The starting design is a 91-residue minibinder that lays two helices across a helical stretch of huntingtin.

Target sequence: KKEGPANKKERISYCQTIAETIISSNSFRNSSDFPKFLGIAVETFLLCCDDTEADVRMVADECLNKVIKALMDTHVARLQLELYKEIKKNGA

Starting design: SSSEIVEALAILFEAFLRRVERVAEERPGEGDLEEALEIVERRFYRVYRLFKREAKEKLEELGSEEVDEVVEEMEELLERYMEEAREVLSQ

Predicted starting complex, target first:
Amino acid sequence: KKEGPANKKERISYCQTIAETIISSNSFRNSSDFPKFLGIAVETFLLCCDDTEADVRMVADECLNKVIKALMDTHVARLQLELYKEIKKNGA
Amino acid sequence: SSSEIVEALAILFEAFLRRVERVAEERPGEGDLEEALEIVERRFYRVYRLFKREAKEKLEELGSEEVDEVVEEMEELLERYMEEAREVLSQ
């Protein structure tokens, strides 16, 4: 575990990569692997929110917010899909 | 859709609680219990504040009249998960 300004780019990149994995794939967010990955992601972002470097703290907060938005959007989409399925099933 | 929002928060809190459980199992009794509780509770509140902000924005966009009810349900969920985390850390 490295510390100091020279290693902050690695910590920033790690947070961003984790966040992109979650936000870029709707199928991943609906997969059986997602809950465990989400836990690792949230813990990572929260640890980095207490980082000694301000740039790392800022990126971690942004990543956490993006993941929360993606999760929220997935659940709204599920409701819209279920409503569509009910209309299609009852349509004649 | 108030139930979908509360369900999303439950998924997020459950994921975080699972990590708290795993860390506690790997390092049982290690460190100051009060300090660990403070850190975990601050983290639950930080996640909650961000989620609550997004949830209120989405409900307002949808024209929902259920905002107060959803917030109340989310507060209850937060308290239940923080209590479970306290139990996990106190083992």
């Amino acid at each position: 575990k490295k510390e100091g300004p020279a290693n902050k780019k690695e910590r920033i990149s790690y947070c961003q990569t984790i966040a992109e994995t979650i936000i870029s794939s709707n199928s991943f967010r609906n997969s059986s692997d997602f809950p465990k990955f989400l836990g690792i992601a949230v813990e990572t972002f929260l640890l980095c929110c207490d980082d000694t470097e301000a740039d790392v703290r800022m990126v971690a907060d942004e990543c956490l917010n993006k993941v929360i938005k993606a999760l929220m959007d997935t659940h709204v989409a599920r409701l819209q899909l279920e409503l569509y399925k009910e209309i299609k099933k009852n349509g004649a | 859709s108030s139930s979908e929002i509360v369900e999303a928060l439950a998924i997020l809190f459950e994921a975080f609680l699972r990590r708290v459980e795993r860390v506690a199992e790997e390092r049982p009794g290690e460190g100051d219990l009060e300090e660990a509780l403070e850190i975990v509770e601050r983290r639950f509140y930080r996640v909650y504040r961000l989620f609550k902000r997004e949830a209120k924005e989405k409900l307002e966009e949808l024209g929902s009249e259920e905002v107060d009810e959803v917030v109340e349900e989310m507060e209850e969920l937060l308290e239940r998960y923080m209590e479970e985390a306290r139990e996990v850390l106190s083992q």

The binder's first helix runs from target H75 past L38 to E43, while its second follows target L46, I68 and M72. Salt bridges to target E43, D50, D61 and D73 border this largely hydrophobic surface. All structures and binding outcomes here are predicted, not measured. Each design mutates the parent, meaning the best binder so far.

The first mutation, I5N, replaces an isoleucine resting against target M72. Predicted binding deteriorates sharply, and the model cannot place the binder with confidence. A small polar amide is probably a poor partner for methionine's greasy side chain.

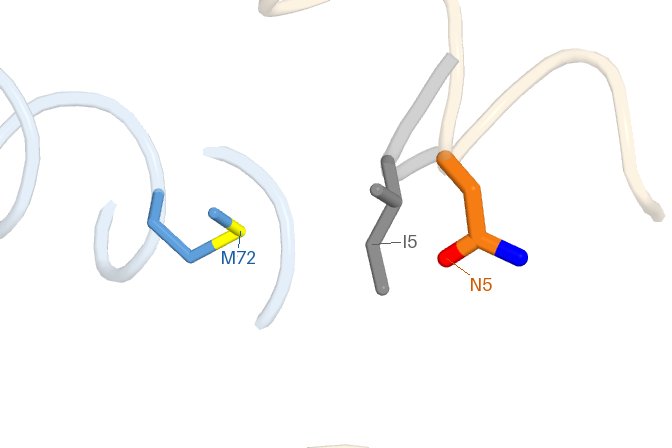
I5N laid onto the parent's pose beside target M72, with the old side chain gray, the new one orange and target residues blue. Each close-up shows one of several predicted models, with close polar atoms joined by dashes; the description keeps to bonds found in a majority of the models.

Next come I11V, L12Y and V47Y. Binder I11 only grazes the target, L12 contacts target L38, I68 and L71, and V47 meets target L46. The variant shows greatly reduced binding in the model. The pose shifts: V11 touches target L38, Y12 moves to V42, and Y47 spreads from L46 to I68, hydrogen bonding to D61. Two bulky rings may push the binder out of its fit despite the new contacts.

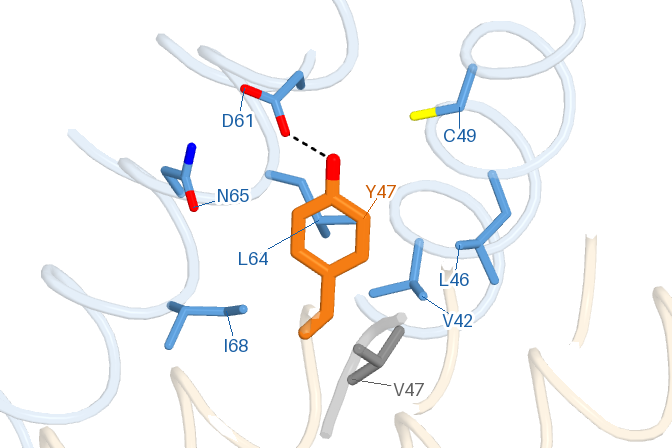
V47Y among target L46, C49, D61, L64 and I68.

A8W, R46K and L50V change an alanine against target H75, an arginine touching target L46, C49 and D61, and a leucine on target L64 and I68. Modelled binding rises, making this the new parent. In a shifted pose, W8 spans target L38, L71, T74 and H75, K46 keeps the D61 salt bridge, and V50 retains I68. Tryptophan plausibly covers surface that alanine cannot reach, though the mutations share the credit.

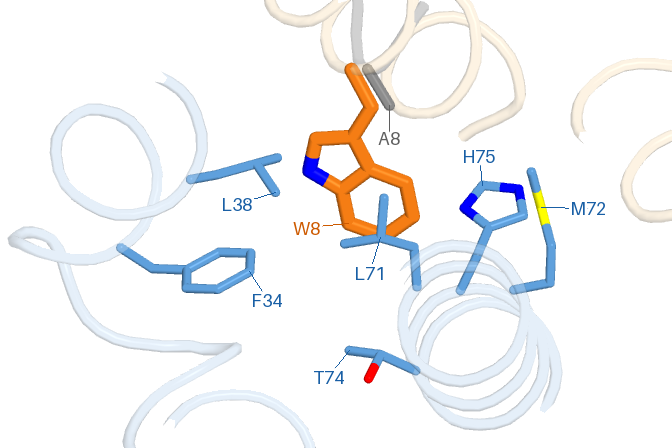
A8W near target L38, L71, T74 and H75, with the old binder laid onto the new pose.

Binder R43 pairs with target D50, V50 touches target I68, and E54 lies on target I68 and K69. Applied to the parent, R43E, V50I and E54K strongly disfavor predicted binding. I50 and K54 both gain contact with target N65, but E43 on the binder now faces the target's negative D50. Turning that salt bridge into a repulsion is a likely cost.

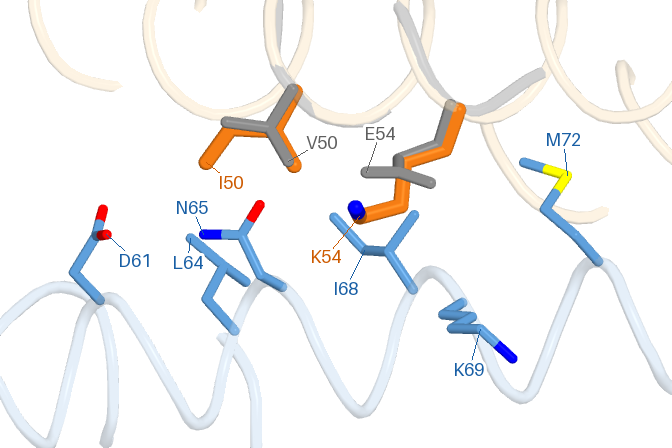
E54K and V50I near target L64, N65, I68 and K69, with the old binder laid onto the new pose.

I5Q, W8L and R19Y alter the first helix, where I5 meets target M72 and H75, W8 covers the neighboring patch, and R19 pairs with target D50. Computed binding deteriorates versus the parent. The pose moves, Q5 and L8 merely brush the target, and Y19 rests on target E43 with no salt bridge. Lost packing and lost charge may both matter.

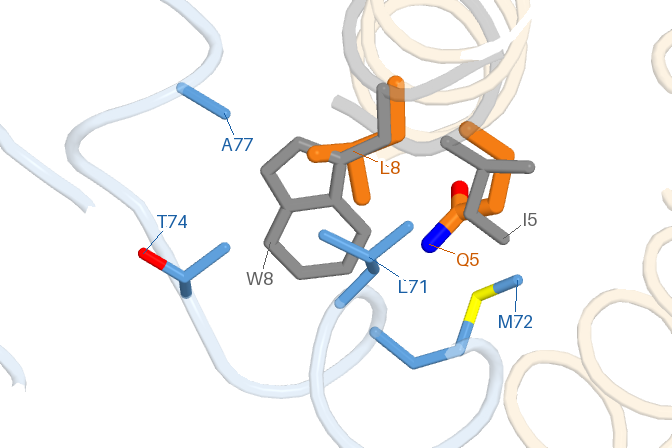
W8L and I5Q near target L71, M72 and T74, with the old binder laid onto the new pose.

S2E, F51M and L62Y replace a serine skimming target H75, a phenylalanine on target I68 and M72, and a leucine on target V76, L79 and Q80. This variant shows much weaker predicted binding. E2 and M51 keep the same partners, while Y62 gives up target V76 and hydrogen bonds to the backbone of L79. These modest changes do not explain so large a drop.

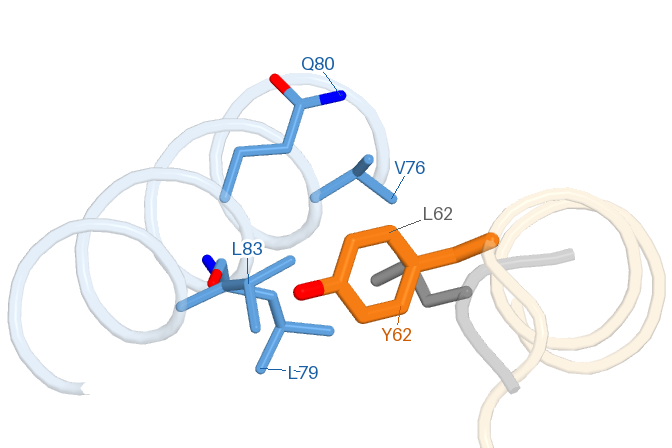
L62Y beside target V76, L79, Q80 and L83.

L62F changes just that leucine on target V76, L79 and Q80. Binding rises according to the model, and the mutation is carried forward. F62 keeps the same partners, so its broader ring probably covers them more fully. Tyrosine offers a similar ring, but its hydroxyl or its companion mutations may have outweighed that benefit.

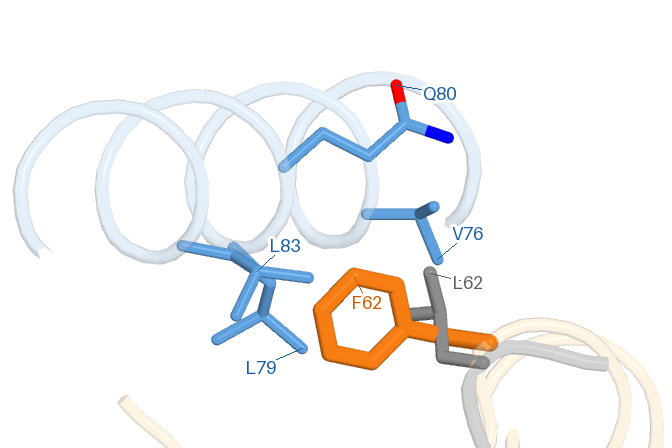
L62F beside target V76, L79, Q80 and L83.

A15Y, R18E and K58E involve an alanine against target V42 and E43, an arginine paired with target E43, and a lysine paired with target D73. Together they heavily disfavor binding in the prediction. Y15 hydrogen bonds to target E43, but E18 has no steady contact, and E58 finds target K69 while sitting near the like-charged D73. Reversing charges opposite the target's acids is a plausible cause.

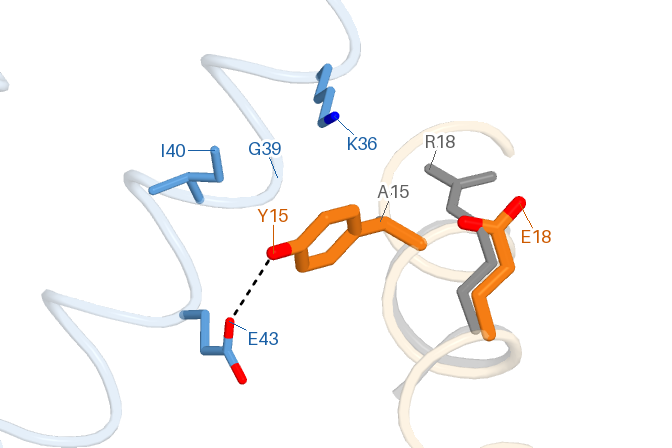
A15Y and R18E near target G39, I40 and E43, with the old binder laid onto the new pose.

S2D, L12R and R18T change the serine near target H75, a leucine on target V42 and I68, and the arginine paired with target E43. Predicted binding deteriorates steeply, leaving no reliable pose. Putting arginine's charge in a hydrophobic patch is the main suspect, although a salt bridge is removed too.

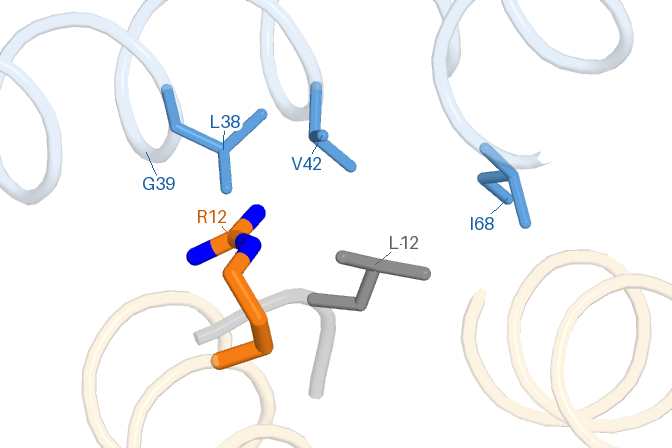
L12R near target L38, G39, V42 and I68.

L12I, R43H and E54F revisit the leucine on target V42 and I68, the arginine paired with target D50, and the glutamate on target I68 and K69. The variant shows improved modelled binding and becomes the parent. I12 contacts target L38 and V42, H43 hydrogen bonds to target D50 and the L46 backbone, and F54 spreads over target N65, I68, K69 and M72. A ring should suit that largely nonpolar surface, but no mutation is tested alone.

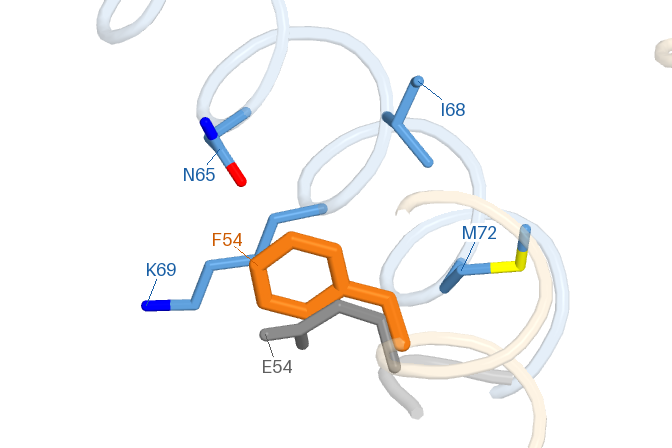
E54F against target N65, I68, K69 and M72.

F16Y adds a hydroxyl to the ring lying on target V42, E43 and L46. Predicted binding holds about steady, so the parent stays. Y16 keeps only target L46, which may be contact enough.

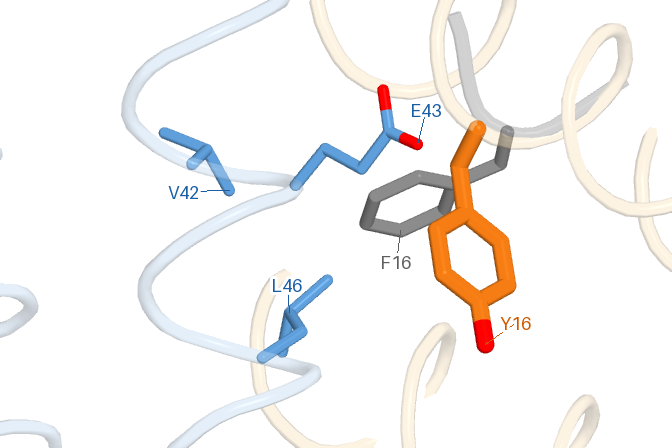
F16Y beside target V42, E43 and L46.

F16D replaces the same ring on target V42, E43 and L46 with aspartate. This strongly disfavors computed binding, and no dependable pose emerges. The short acid probably cannot cover the hydrophobic residues and may repel target E43.

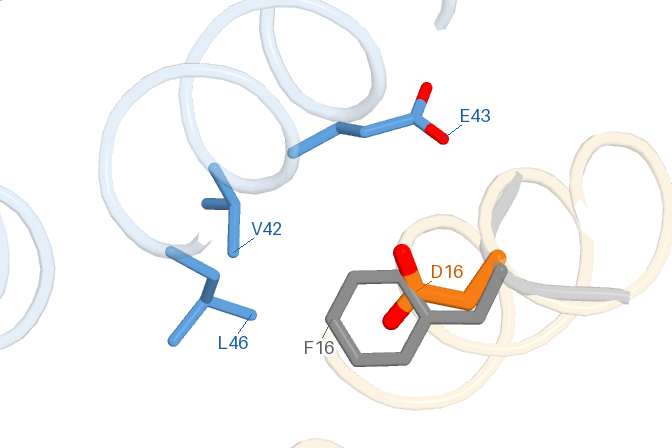
F16D laid onto the parent's pose beside target V42, E43 and L46.

E4R, R19Y and F54S replace a glutamate bonded to target H75 and R78, an arginine now paired with target E43, and the ring spanning target N65 to M72. Predicted binding deteriorates badly. R4 faces the positive target R78, Y19 hardly reaches target E43, and S54 keeps only target M72. Any of these could contribute.

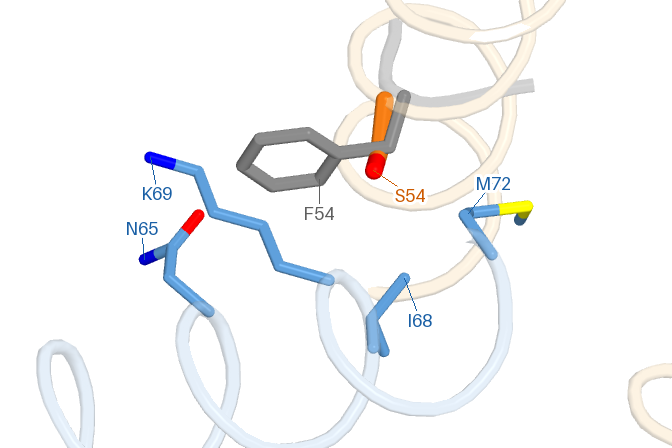
F54S near target N65, I68, K69 and M72.

R19D, F51L and A55S change the arginine on target E43, the ring on target I68 and M72, and an alanine against M72. The variant shows far weaker binding in the model, with its placement left uncertain. D19 would presumably repel target E43, while L51 and S55 offer less hydrophobic cover around M72.

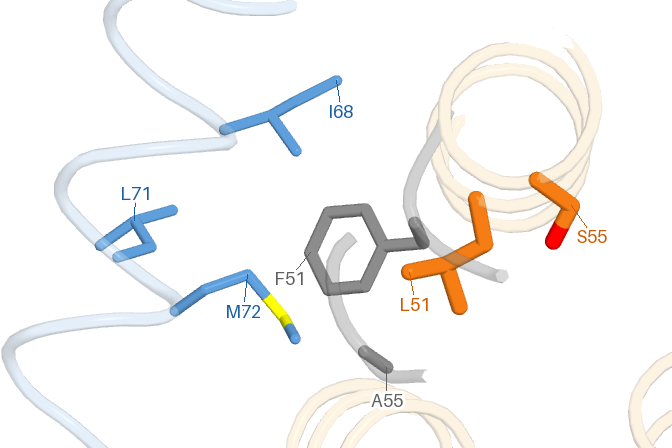
F51L and A55S near target I68, L71 and M72.

F16M, F54W and A55M swap the ring on target V42, E43 and L46, the ring spanning target N65 to M72, and the alanine on M72. Modelled binding holds roughly steady, and the parent is kept. M16 retains target L46, W54 covers target I68, K69 and M72 while hydrogen bonding to N65, and M55 stays on M72. These sites seem to accept other hydrophobic shapes, unless gains and losses cancel.

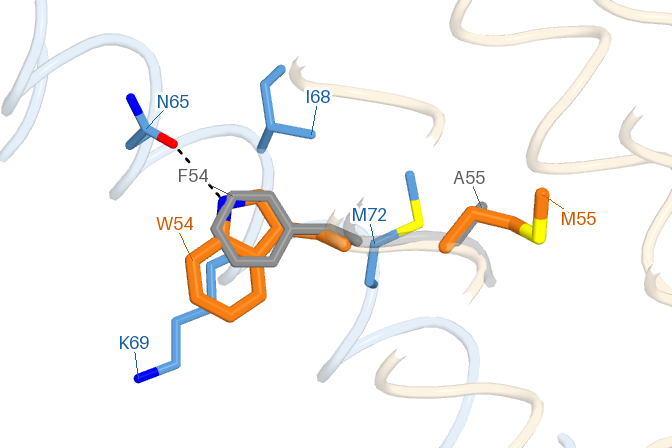
F54W and A55M against target N65, I68, K69 and M72.

I5Q, now on its own, replaces the isoleucine on target M72 and H75. It strongly disfavors predicted binding. Q5 still touches M72 but loses H75, and nearby S2 and E4 lose their bonds to target H75 and R78, respectively. Together with I5N, this suggests that a nonpolar side chain helps seat this end of the helix.

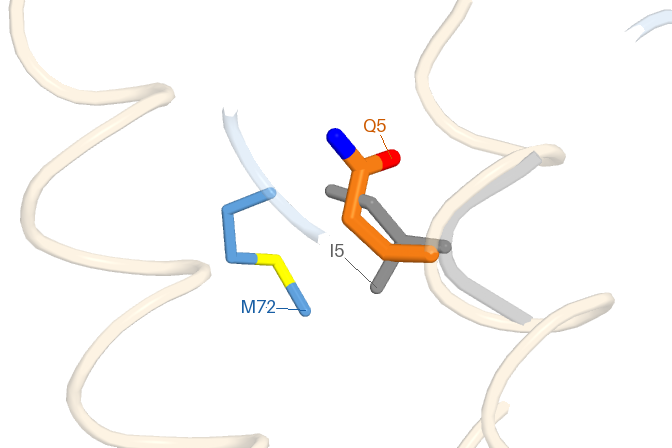
I5Q beside target M72, with the old binder laid onto the new pose.

S2D, E4Q and R42V alter a serine hydrogen bonded to target H75, a glutamate bonded to target H75 and R78, and an arginine paired with target D50. Computed binding deteriorates relative to the parent. D2 keeps its hydrogen bond, but Q4 makes only glancing contact and V42 on the binder has no steady partner. The lost salt bridges are the likely reason.

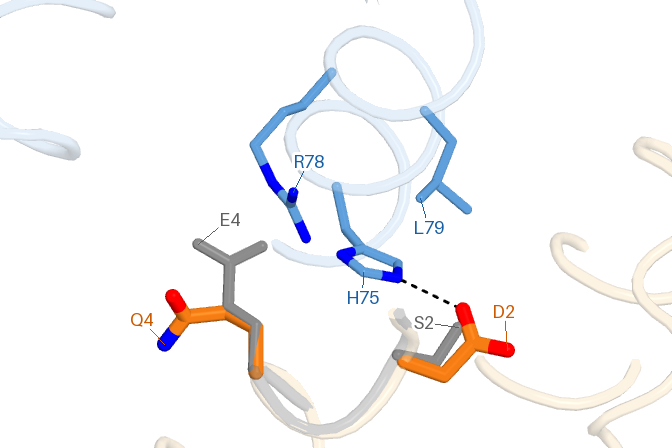
S2D and E4Q near target H75, R78 and L79.

The best design overall carries A8W, L12I, R43H, R46K, L50V, E54F and L62F. Its predicted binding is far better than the start's, with a confidently modelled interface.

Final design: SSSEIVEWLAIIFEAFLRRVERVAEERPGEGDLEEALEIVERHFYKVYRVFKRFAKEKLEEFGSEEVDEVVEEMEELLERYMEEAREVLSQ

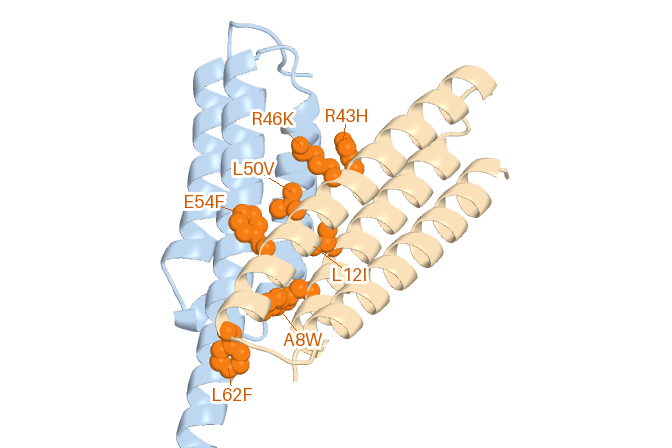
The final complex, with the target pale blue, the binder pale orange and side chains that differ from the start as orange spheres.

Against this target, the predictions favor broad hydrophobic cover edged with complementary charges. The clearest evidence, from single mutations, supports isoleucine at binder position 5 against target M72 and H75, a large, mostly nonpolar residue at 16 against target L46, and phenylalanine at 62 against target V76 and L79. Combined mutations point to tryptophan at 8, an aliphatic residue at 12, and aromatic rings at 51 and 54 over target I68 and M72.

Around the edge, the predictions favor binder E4 opposite target R78, and positive R19, R42, K46 and K58 opposite target E43, D50, D61 and D73, respectively, with H43 also hydrogen bonding to D50. They disfavor polar amides at binder position 5, aspartate at 16, and combinations that put a charge at 12, crowd tyrosines into 12 and 47, or set like charges face to face.